The target is KdsC, the 3-deoxy-D-manno-octulosonate 8-phosphate phosphatase from Acidobacteriota.

Target sequence: MDLETRARQIKVVATDVDGVLTDGRLHYPVEGGLHCKAFHVRDGAAIKWLQTQSIPVAFITGLSSASVSQRAQDLEITDCFMGIRDKTKSIEDLLHKYQCTWENIAYLGDDLQDLPVLQRVGLAACPADACAEVRSNVHQVFPELGGSGVLRTLAELILKAQGSWDTVVKRYDVKA

Starting minibinder sequence: MRVTEKTLREMADILDRLFAPVYLRVEKIEQSDTDPAQFKVLSRNVRTGKTLQWYFYFYEFVQ

Structure prediction before any mutation:
């Protein structure tokens, strides 16, 4: 099955956070406290575009992270799963909530904990710096590194395959 | 295994302390009917008044 056919079937996008939406670095504050994370603005725009086309986006992370909760709130994400050991459990919840199947899920992951999900979803993808085991077990390795807009690239693929990209672009064609 | 209301309040207190730096307070927490380690959380940002519904996994209380 080619990449465009897989992208056409997607109803939900789910993603790991660290090493996908971020570069995987944890920034320790000098005086202690919570790690800071750096998110890419183009991924944020892409999440909003998917949402406008009725494609929800879910965050799935094994870590507890205040910055992930803040990012989810800023982007109005209601499917934010934290502290999970087996990420397939979160995907199963998404399947039930959105009345869909594994074929309808696109997933971005970068490391070994993502493999159980990546091996089952309809569109598995990773950033260019994902570990070797992930890169060899996805449908698509994107050219972006983690934290450099890789979810944006996935979103454009999906929206183009579904014929929705023109609608998104049209919102920005209004000139003064 | 179903947790007690006292345990739910303890979990809410843990989440309130962890997420205080981003101004989130738990308004409601309930255990999933199908995954005893999963808890559905409704939090409110006390600075903006906006809410966040999300899911947190606690394995320590549900062995």
């Amino acid at each position: 099955m080619d990449l465009e056919t897989r992208a056409r079937q997607i109803k939900v996008v789910a993603t790991d956070v660290d090493g996908v939406l971020t570069d995987g670095r944890l920034h320790y504050p000098v005086e202690g406290g919570l790690h800071c994370k750096a998110f890419h603005v183009r991924d944020g725009a892409a999440i909003k575009w998917l949402q406008t086309q009725s494609i929800p986006v879910a965050f799935i992370t094994g870590l507890s992270s205040a910055s992930v909760s803040q990012r989810a709130q800023d982007l109005e994400i209601t499917d934010c799963f934290m502290g999970i050991r087996d990420k397939t459990k979160s995907i199963e919840d998404l399947l039930h909530k959105y009345q869909c199947t594994w074929e309808n899920i696109a997933y971005l992951g970068d490391d070994l904990q993502d493999l159980p999900v990546l091996q089952r979803v309809g569109l598995a993808a990773c950033p260019a710096d994902a570990c070797a085991e992930v890169r060899s077990n996805v449908h698509q390795v994107f050219p972006e590194l983690g934290g450099s807009g890789v979810l944006r690239t996935l979103a454009e693929l999906i929206l183009k395959a579904q014929g929705s990209w023109d609608t998104v672009v049209k919102r920005y064609d209004v000139k003064a | 295994m179903r947790v007690t209301e006292k345990t739910l309040r303890e979990m809410a207190d843990i989440l309130d302390r962890l997420f205080a730096p981003v101004y989130l307070r738990v308004e409601k927490i309930e255990q999933s009917d199908t995954d005893p380690a999963q808890f559905k959380v409704l939090s409110r940002n006390v600075r903006t008044g906006k809410t966040l519904q999300w899911y947190f996994y606690f394995y320590e209380f549900v062995q």

All structures and binding outcomes described here are computed, not measured.

## Variant 1: Q53N

Q53N seems to leave predicted affinity intact. Binder position 53 lies in the third strand, where glutamine only grazes target I77 and T78. Asparagine, the same amide on a shorter arm, does likewise, while binder K50 gains side-on contact with target Q73. Little appears to depend on the length of this side chain, and the starting design remains the current lead.

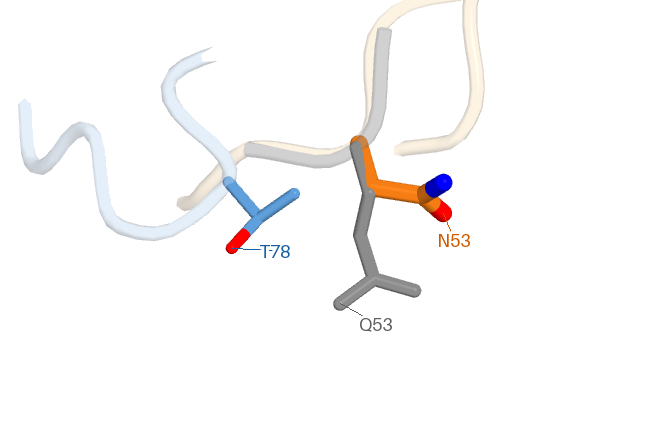
Q53N beside target T78, with the old side chain in gray, the new one in orange and the target in blue. In every panel, a dashed line is a polar contact in that particular model; the discussion ignores those that don't recur across predictions.

## Variant 2: F19M and L52M

If F19M and L52M are introduced together, binding is predicted to improve. In the binder's first helix, M19 covers the same target residues as phenylalanine: S65, A66, S69 and M82. In the third strand, M52 keeps target S69 and Q73 but trades A72 for C80. Binder L18 also reaches target S64, while binder F56 eases away from target M82. Flexible, unbranched methionine may follow this surface more closely, though neither replacement can be credited alone. Both are carried forward.

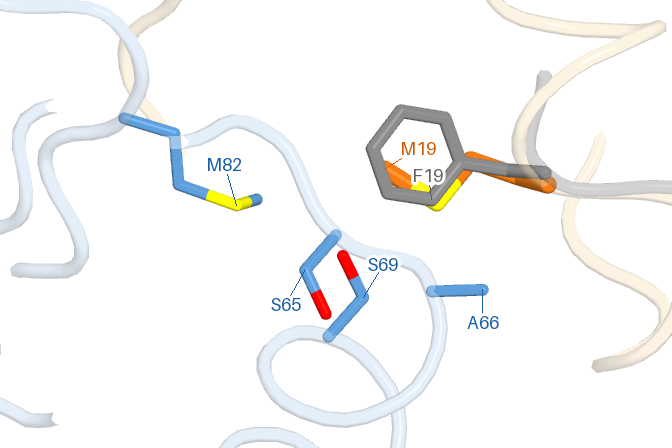
F19M with target S65, A66, S69 and M82.

## Variant 3: N45Q

Think of N45Q as a large downgrade to predicted binding. N45, in the binder's second strand, hydrogen-bonds to target Q73. With glutamine there, the binder cannot be placed reliably on the target. The extra methylene may push the amide out of position, but there is no dependable structure to confirm this. N45 stays.

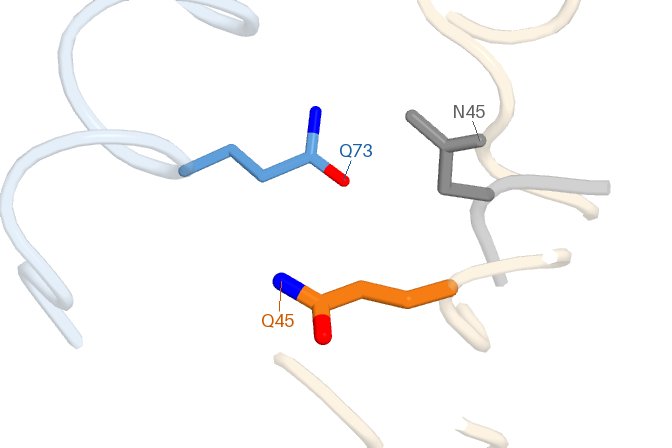
N45Q near target Q73.

## Variant 4: D35G and Y55F

The affinity prediction for D35G with Y55F comes back sharply down. Binder D35, in a loop, only brushes target K89. Binder Y55, in the third strand, rests on target F81 and pairs its backbone with C80 and M82. The variant has no credible bound arrangement. Glycine may loosen the loop, or the tyrosine hydroxyl may matter; the pair cannot distinguish these possibilities. Neither replacement is kept.

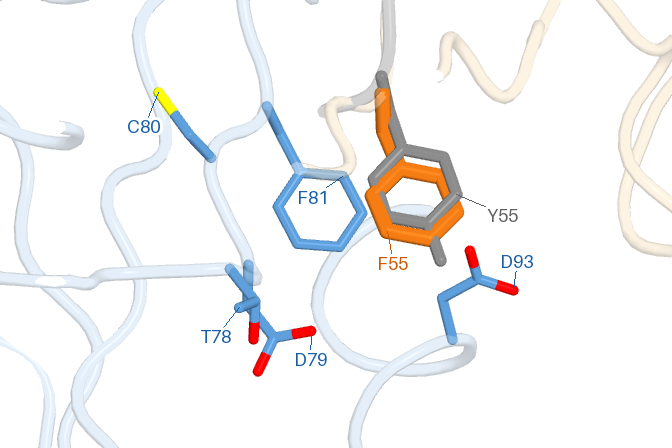
Y55F with target T78, D79, C80, F81 and D93.

## Variant 5: Y57R

Judged against the current lead, the Y57R variant's modelled hold is far looser. Y57, in the binder's third strand, lies against target F81, G83 and I84, pairs its backbone with M82 and hydrogen-bonds to S90. Arginine yields no trustworthy complex, plausibly because a flexible, charged chain is a poor substitute for a ring on this largely nonpolar patch. Y57 is retained.

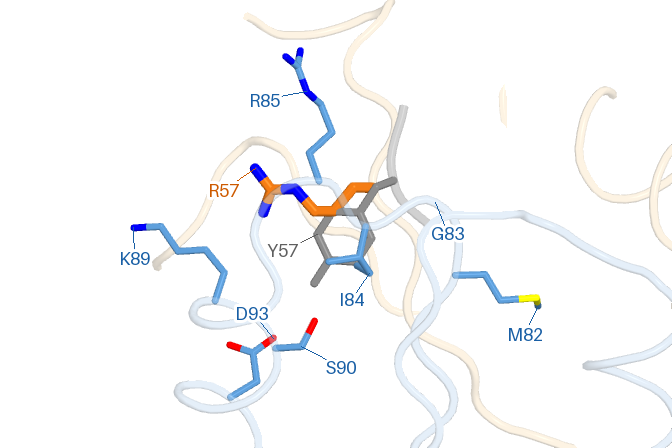
Y57R among target residues including M82, G83, I84 and S90.

## Variant 6: D35G and Q38F

Together, D35G and Q38F seem to diminish predicted affinity greatly. Q38, in the binder's second strand, hydrogen-bonds to target D93, which a phenylalanine side chain cannot do. Glycine also removes the loop side chain that skims target K89. The binder's placement again becomes uncertain. Since D35G is shared with variant 4, the loss cannot be assigned to Q38F alone. The current lead stands.

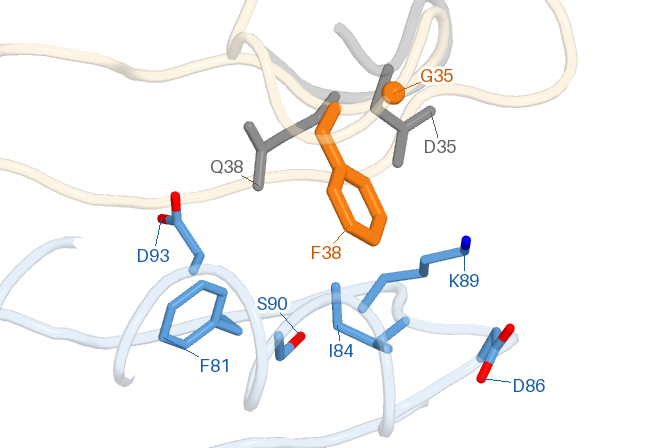
Q38F and D35G with target residues including F81, K89 and D93.

## Variant 7: Y55N

If Y55N is introduced, binding is expected to weaken severely. No reliable complex emerges. Asparagine could in principle preserve the third strand's backbone bonds to target C80 and M82, but it is too small and polar to cover target F81 as tyrosine does. This suggests that the strand pairing needs support from side-chain packing. Y55 stays.

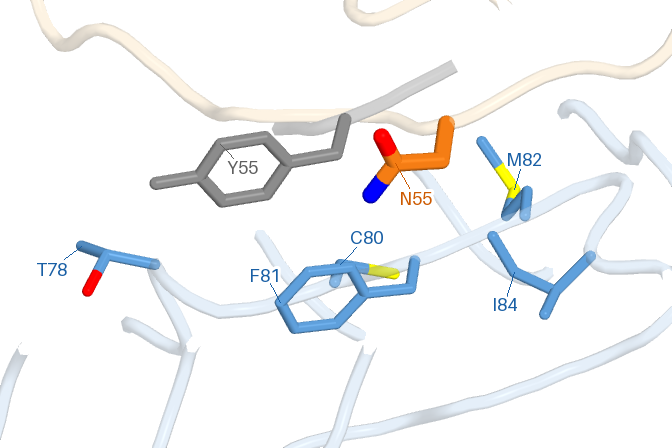
Y55N with target T78, C80, F81, M82 and I84.

## Variant 8: V22N

Think of V22N as a neutral replacement for predicted binding. Valine in this binder loop sits against target A66 and Q70. Asparagine keeps the Q70 contact and hydrogen-bonds to target S69 and the backbone of A66. Elsewhere, binder L18 and W54 gain packing, while binder M19 loses target S65, A66 and M82. New hydrogen bonds need not bring a net gain: lost packing and the cost of stripping water from an amide may offset them. V22 is kept.

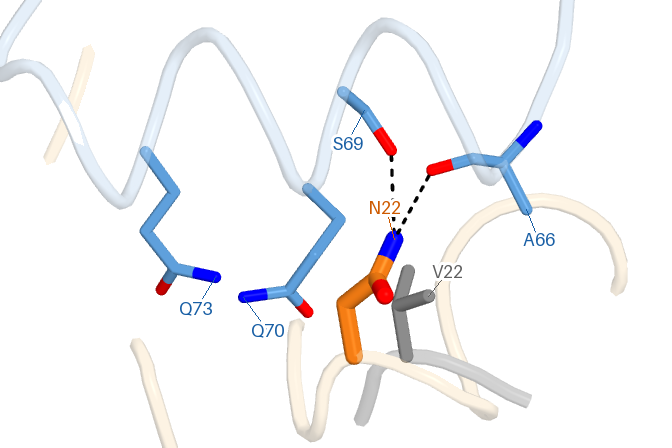
V22N with target A66, S69, Q70 and Q73.

## Variant 9: L18M

For L18M, computed affinity is essentially flat. Leucine and methionine both rest against target S64 from the binder's first helix. They are similar in size and hydrophobicity, and this small contact apparently accepts either. The current lead is unchanged.

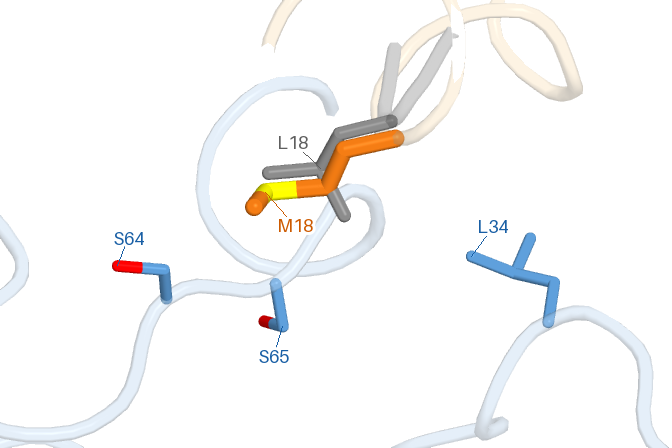
L18M with target L34, S64 and S65.

## Variant 10: D35H and Y57F

Compared with the current lead, the variant carrying D35H and Y57F has a looser predicted hold. In the binder loop, H35 settles against target K89, which aspartate hardly reached. Binder F57 preserves the ring contacts and backbone pairing but lacks the hydrogen bond to target S90. Binder M19 also loses target S65, A66 and S69, although binder L18 and W54 gain contacts. The missing hydroxyl, the altered loop or the shifted packing could each contribute. Neither replacement is adopted.

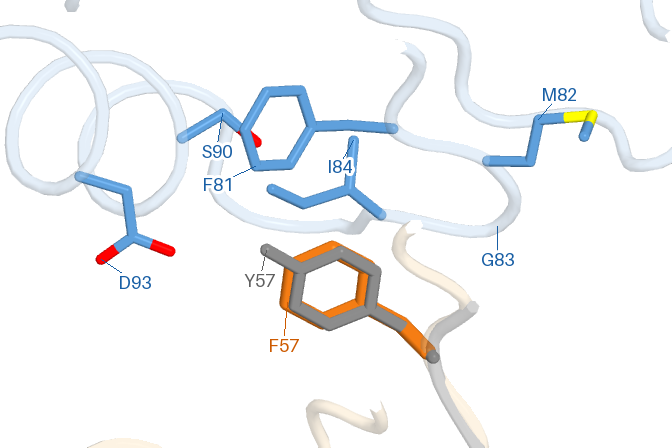
Y57F with target residues including F81, G83, I84 and S90.

## Variant 11: M19Y and Y55F

M19Y with Y55F appears to reduce predicted affinity steeply. On the binder helix, Y19 keeps target S65, A66 and S69 and adds a hydrogen bond to the S65 backbone, but loses M82. Binder L18 and M52 lose packing, while W54 and F56 gain some. Binder F55 keeps the contacts of tyrosine, so the interface does not readily explain so large a fall. Both variants containing Y55F fare badly, which casts suspicion on it without isolating it. M19 and Y55 remain.

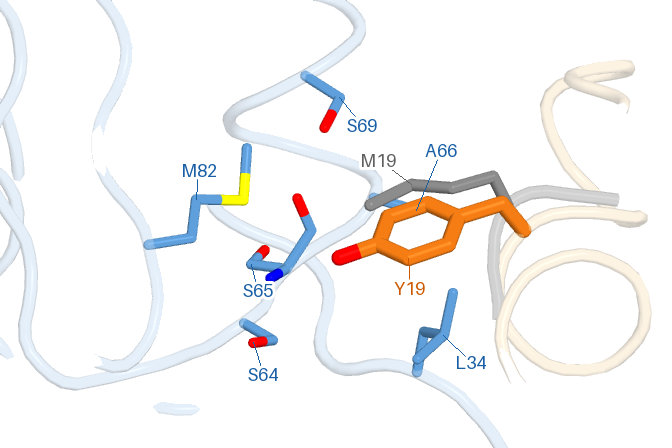
M19Y with target residues including S65, A66, S69 and M82.

## Variant 12: M52W

If M52W is introduced, binding is predicted to strengthen. Tryptophan in the binder's third strand keeps methionine's contacts with target S69, Q73 and C80, adds A72 and hydrogen-bonds to the backbone of I77. The indole offers both a broad packing face and an NH donor, which probably suits this site between a target helix and strand. The gain comes even though binder N45 loses its bond to target Q73 and binder W54 loses contact with target C80. This variant becomes the current lead.

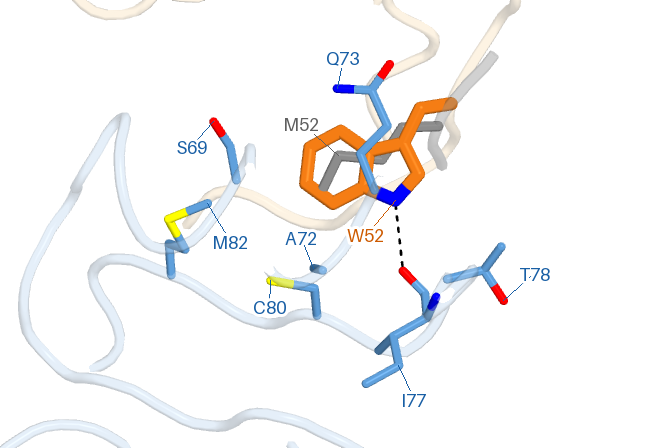
M52W with target residues including S69, A72, Q73, I77 and C80.

## Variant 13: Y59A

Think of Y59A as a downgrade to modelled binding. Y59, in the loop after the binder's third strand, lies along target R85 and hydrogen-bonds to its backbone. Alanine makes no persistent contact with the target, so the shortened side chain probably gives up an anchor at this end of the interface. Y59 is retained.

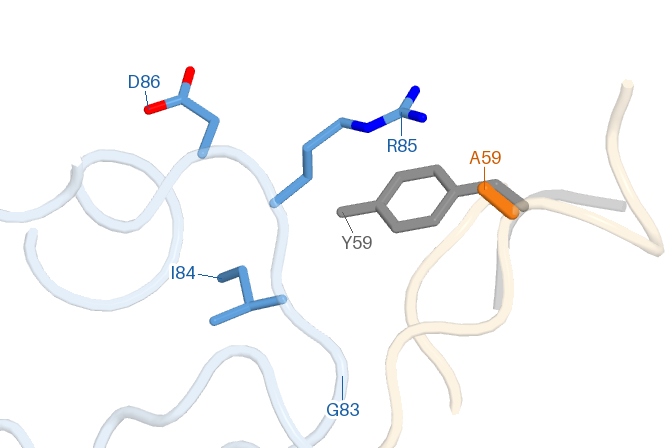
Y59A with target G83, I84, R85 and D86.

## Variant 14: F56Q

With F56Q, the affinity prediction moves up. In the current lead, F56 on the third strand makes only glancing contact with target S64 and M82. Glutamine hydrogen-bonds to S64 and packs against M82, and binder Y59 gains contact with target I84. A polar tip on a short aliphatic stem seems to match this mixed surface better than an underused ring. F56Q is carried forward.

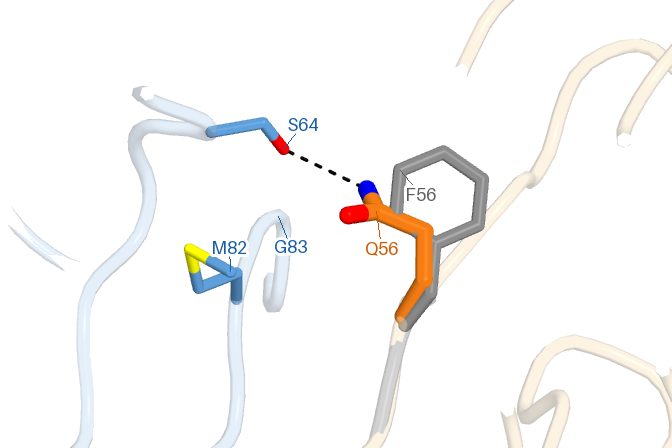
F56Q with target S64, M82 and G83.

## Variant 15: Q38R and Y59V

Judged against the current lead, the variant with Q38R and Y59V is predicted to grip the target less firmly. In the binder's second strand, R38 exchanges the hydrogen bond to target D93 for a salt bridge and packs against F81 and D93. In the binder loop, V59 still touches target R85 but loses both the bond to its backbone and the contact with I84. Given Y59A, the loop change is the likelier cause, though R38 is not tested alone. Neither is kept.

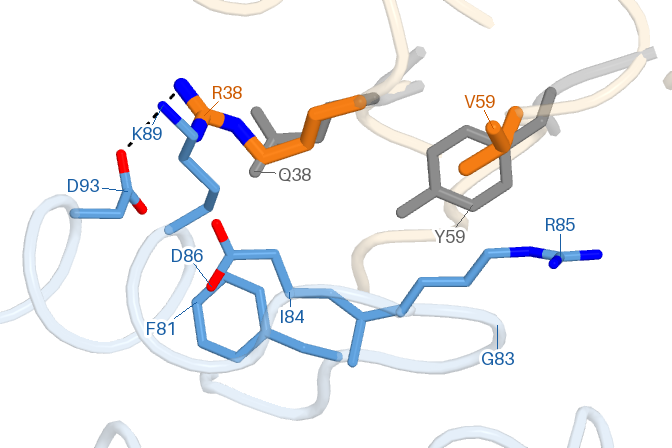
Y59V and Q38R with target residues including F81, I84, R85 and D93.

## Variant 16: Y55M and Y59T

Y55M with Y59T seems to lower predicted affinity. Binder M55 maintains the strand pairing with target C80 and M82 and still covers F81. Binder T59 scarcely reaches target R85, losing tyrosine's hydrogen bond and its packing on target I84. The result again fits a need for reach at position 59, although Y55M may carry its own cost. The current lead is unchanged.

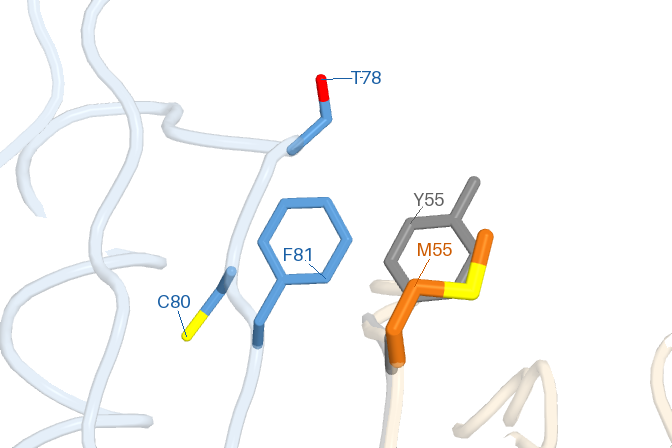
Y55M with target T78, C80 and F81.

## What the target wants from a binder

The best design is variant 14, which combines F19M, L52W (by way of methionine) and F56Q. It is predicted to bind far better than the starting design, and its interface is modelled with confidence.

Final sequence: MRVTEKTLREMADILDRLMAPVYLRVEKIEQSDTDPAQFKVLSRNVRTGKTWQWYQYFYEFVQ

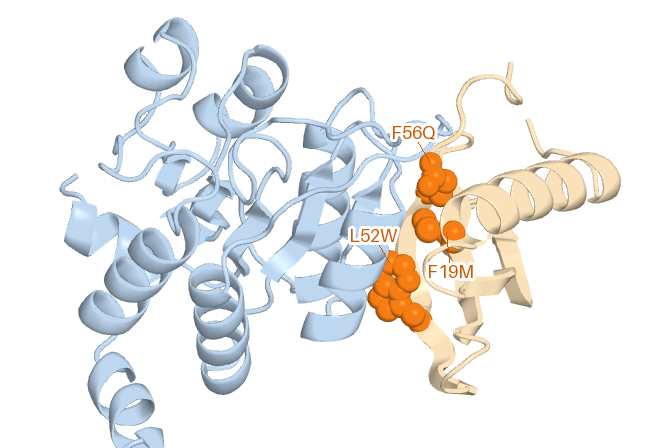
The final complex, with the target in pale blue, the binder in pale orange and side chains that differ from the start as orange spheres.

The predictions favor a binder whose third strand pairs with target C80 to M82 through the backbone of positions 55 and 57. Tyrosine is preferred at both, covering target F81, G83 and I84. On the same binder strand, position 52 favors a large ring that can donate a hydrogen bond, position 56 favors an amide that reaches target S64, and W54 lies against target C80 and M82.

Around this strand, the favored binder keeps Y59 against target I84 and R85, a flexible hydrophobic residue at 19, and Q38 facing target D93, though the evidence for the last two comes only from paired replacements. Binder positions 18, 22 and 53 tolerate the alternatives tried.

The predictions argue against arginine at binder position 57, asparagine at 55 and small residues at 59. They also disfavor glutamine at 45, even though the N45 hydrogen bond is absent from the best design. D35G and Y55F deserve caution as well: neither is tested alone, but every variant containing either shows a large predicted loss.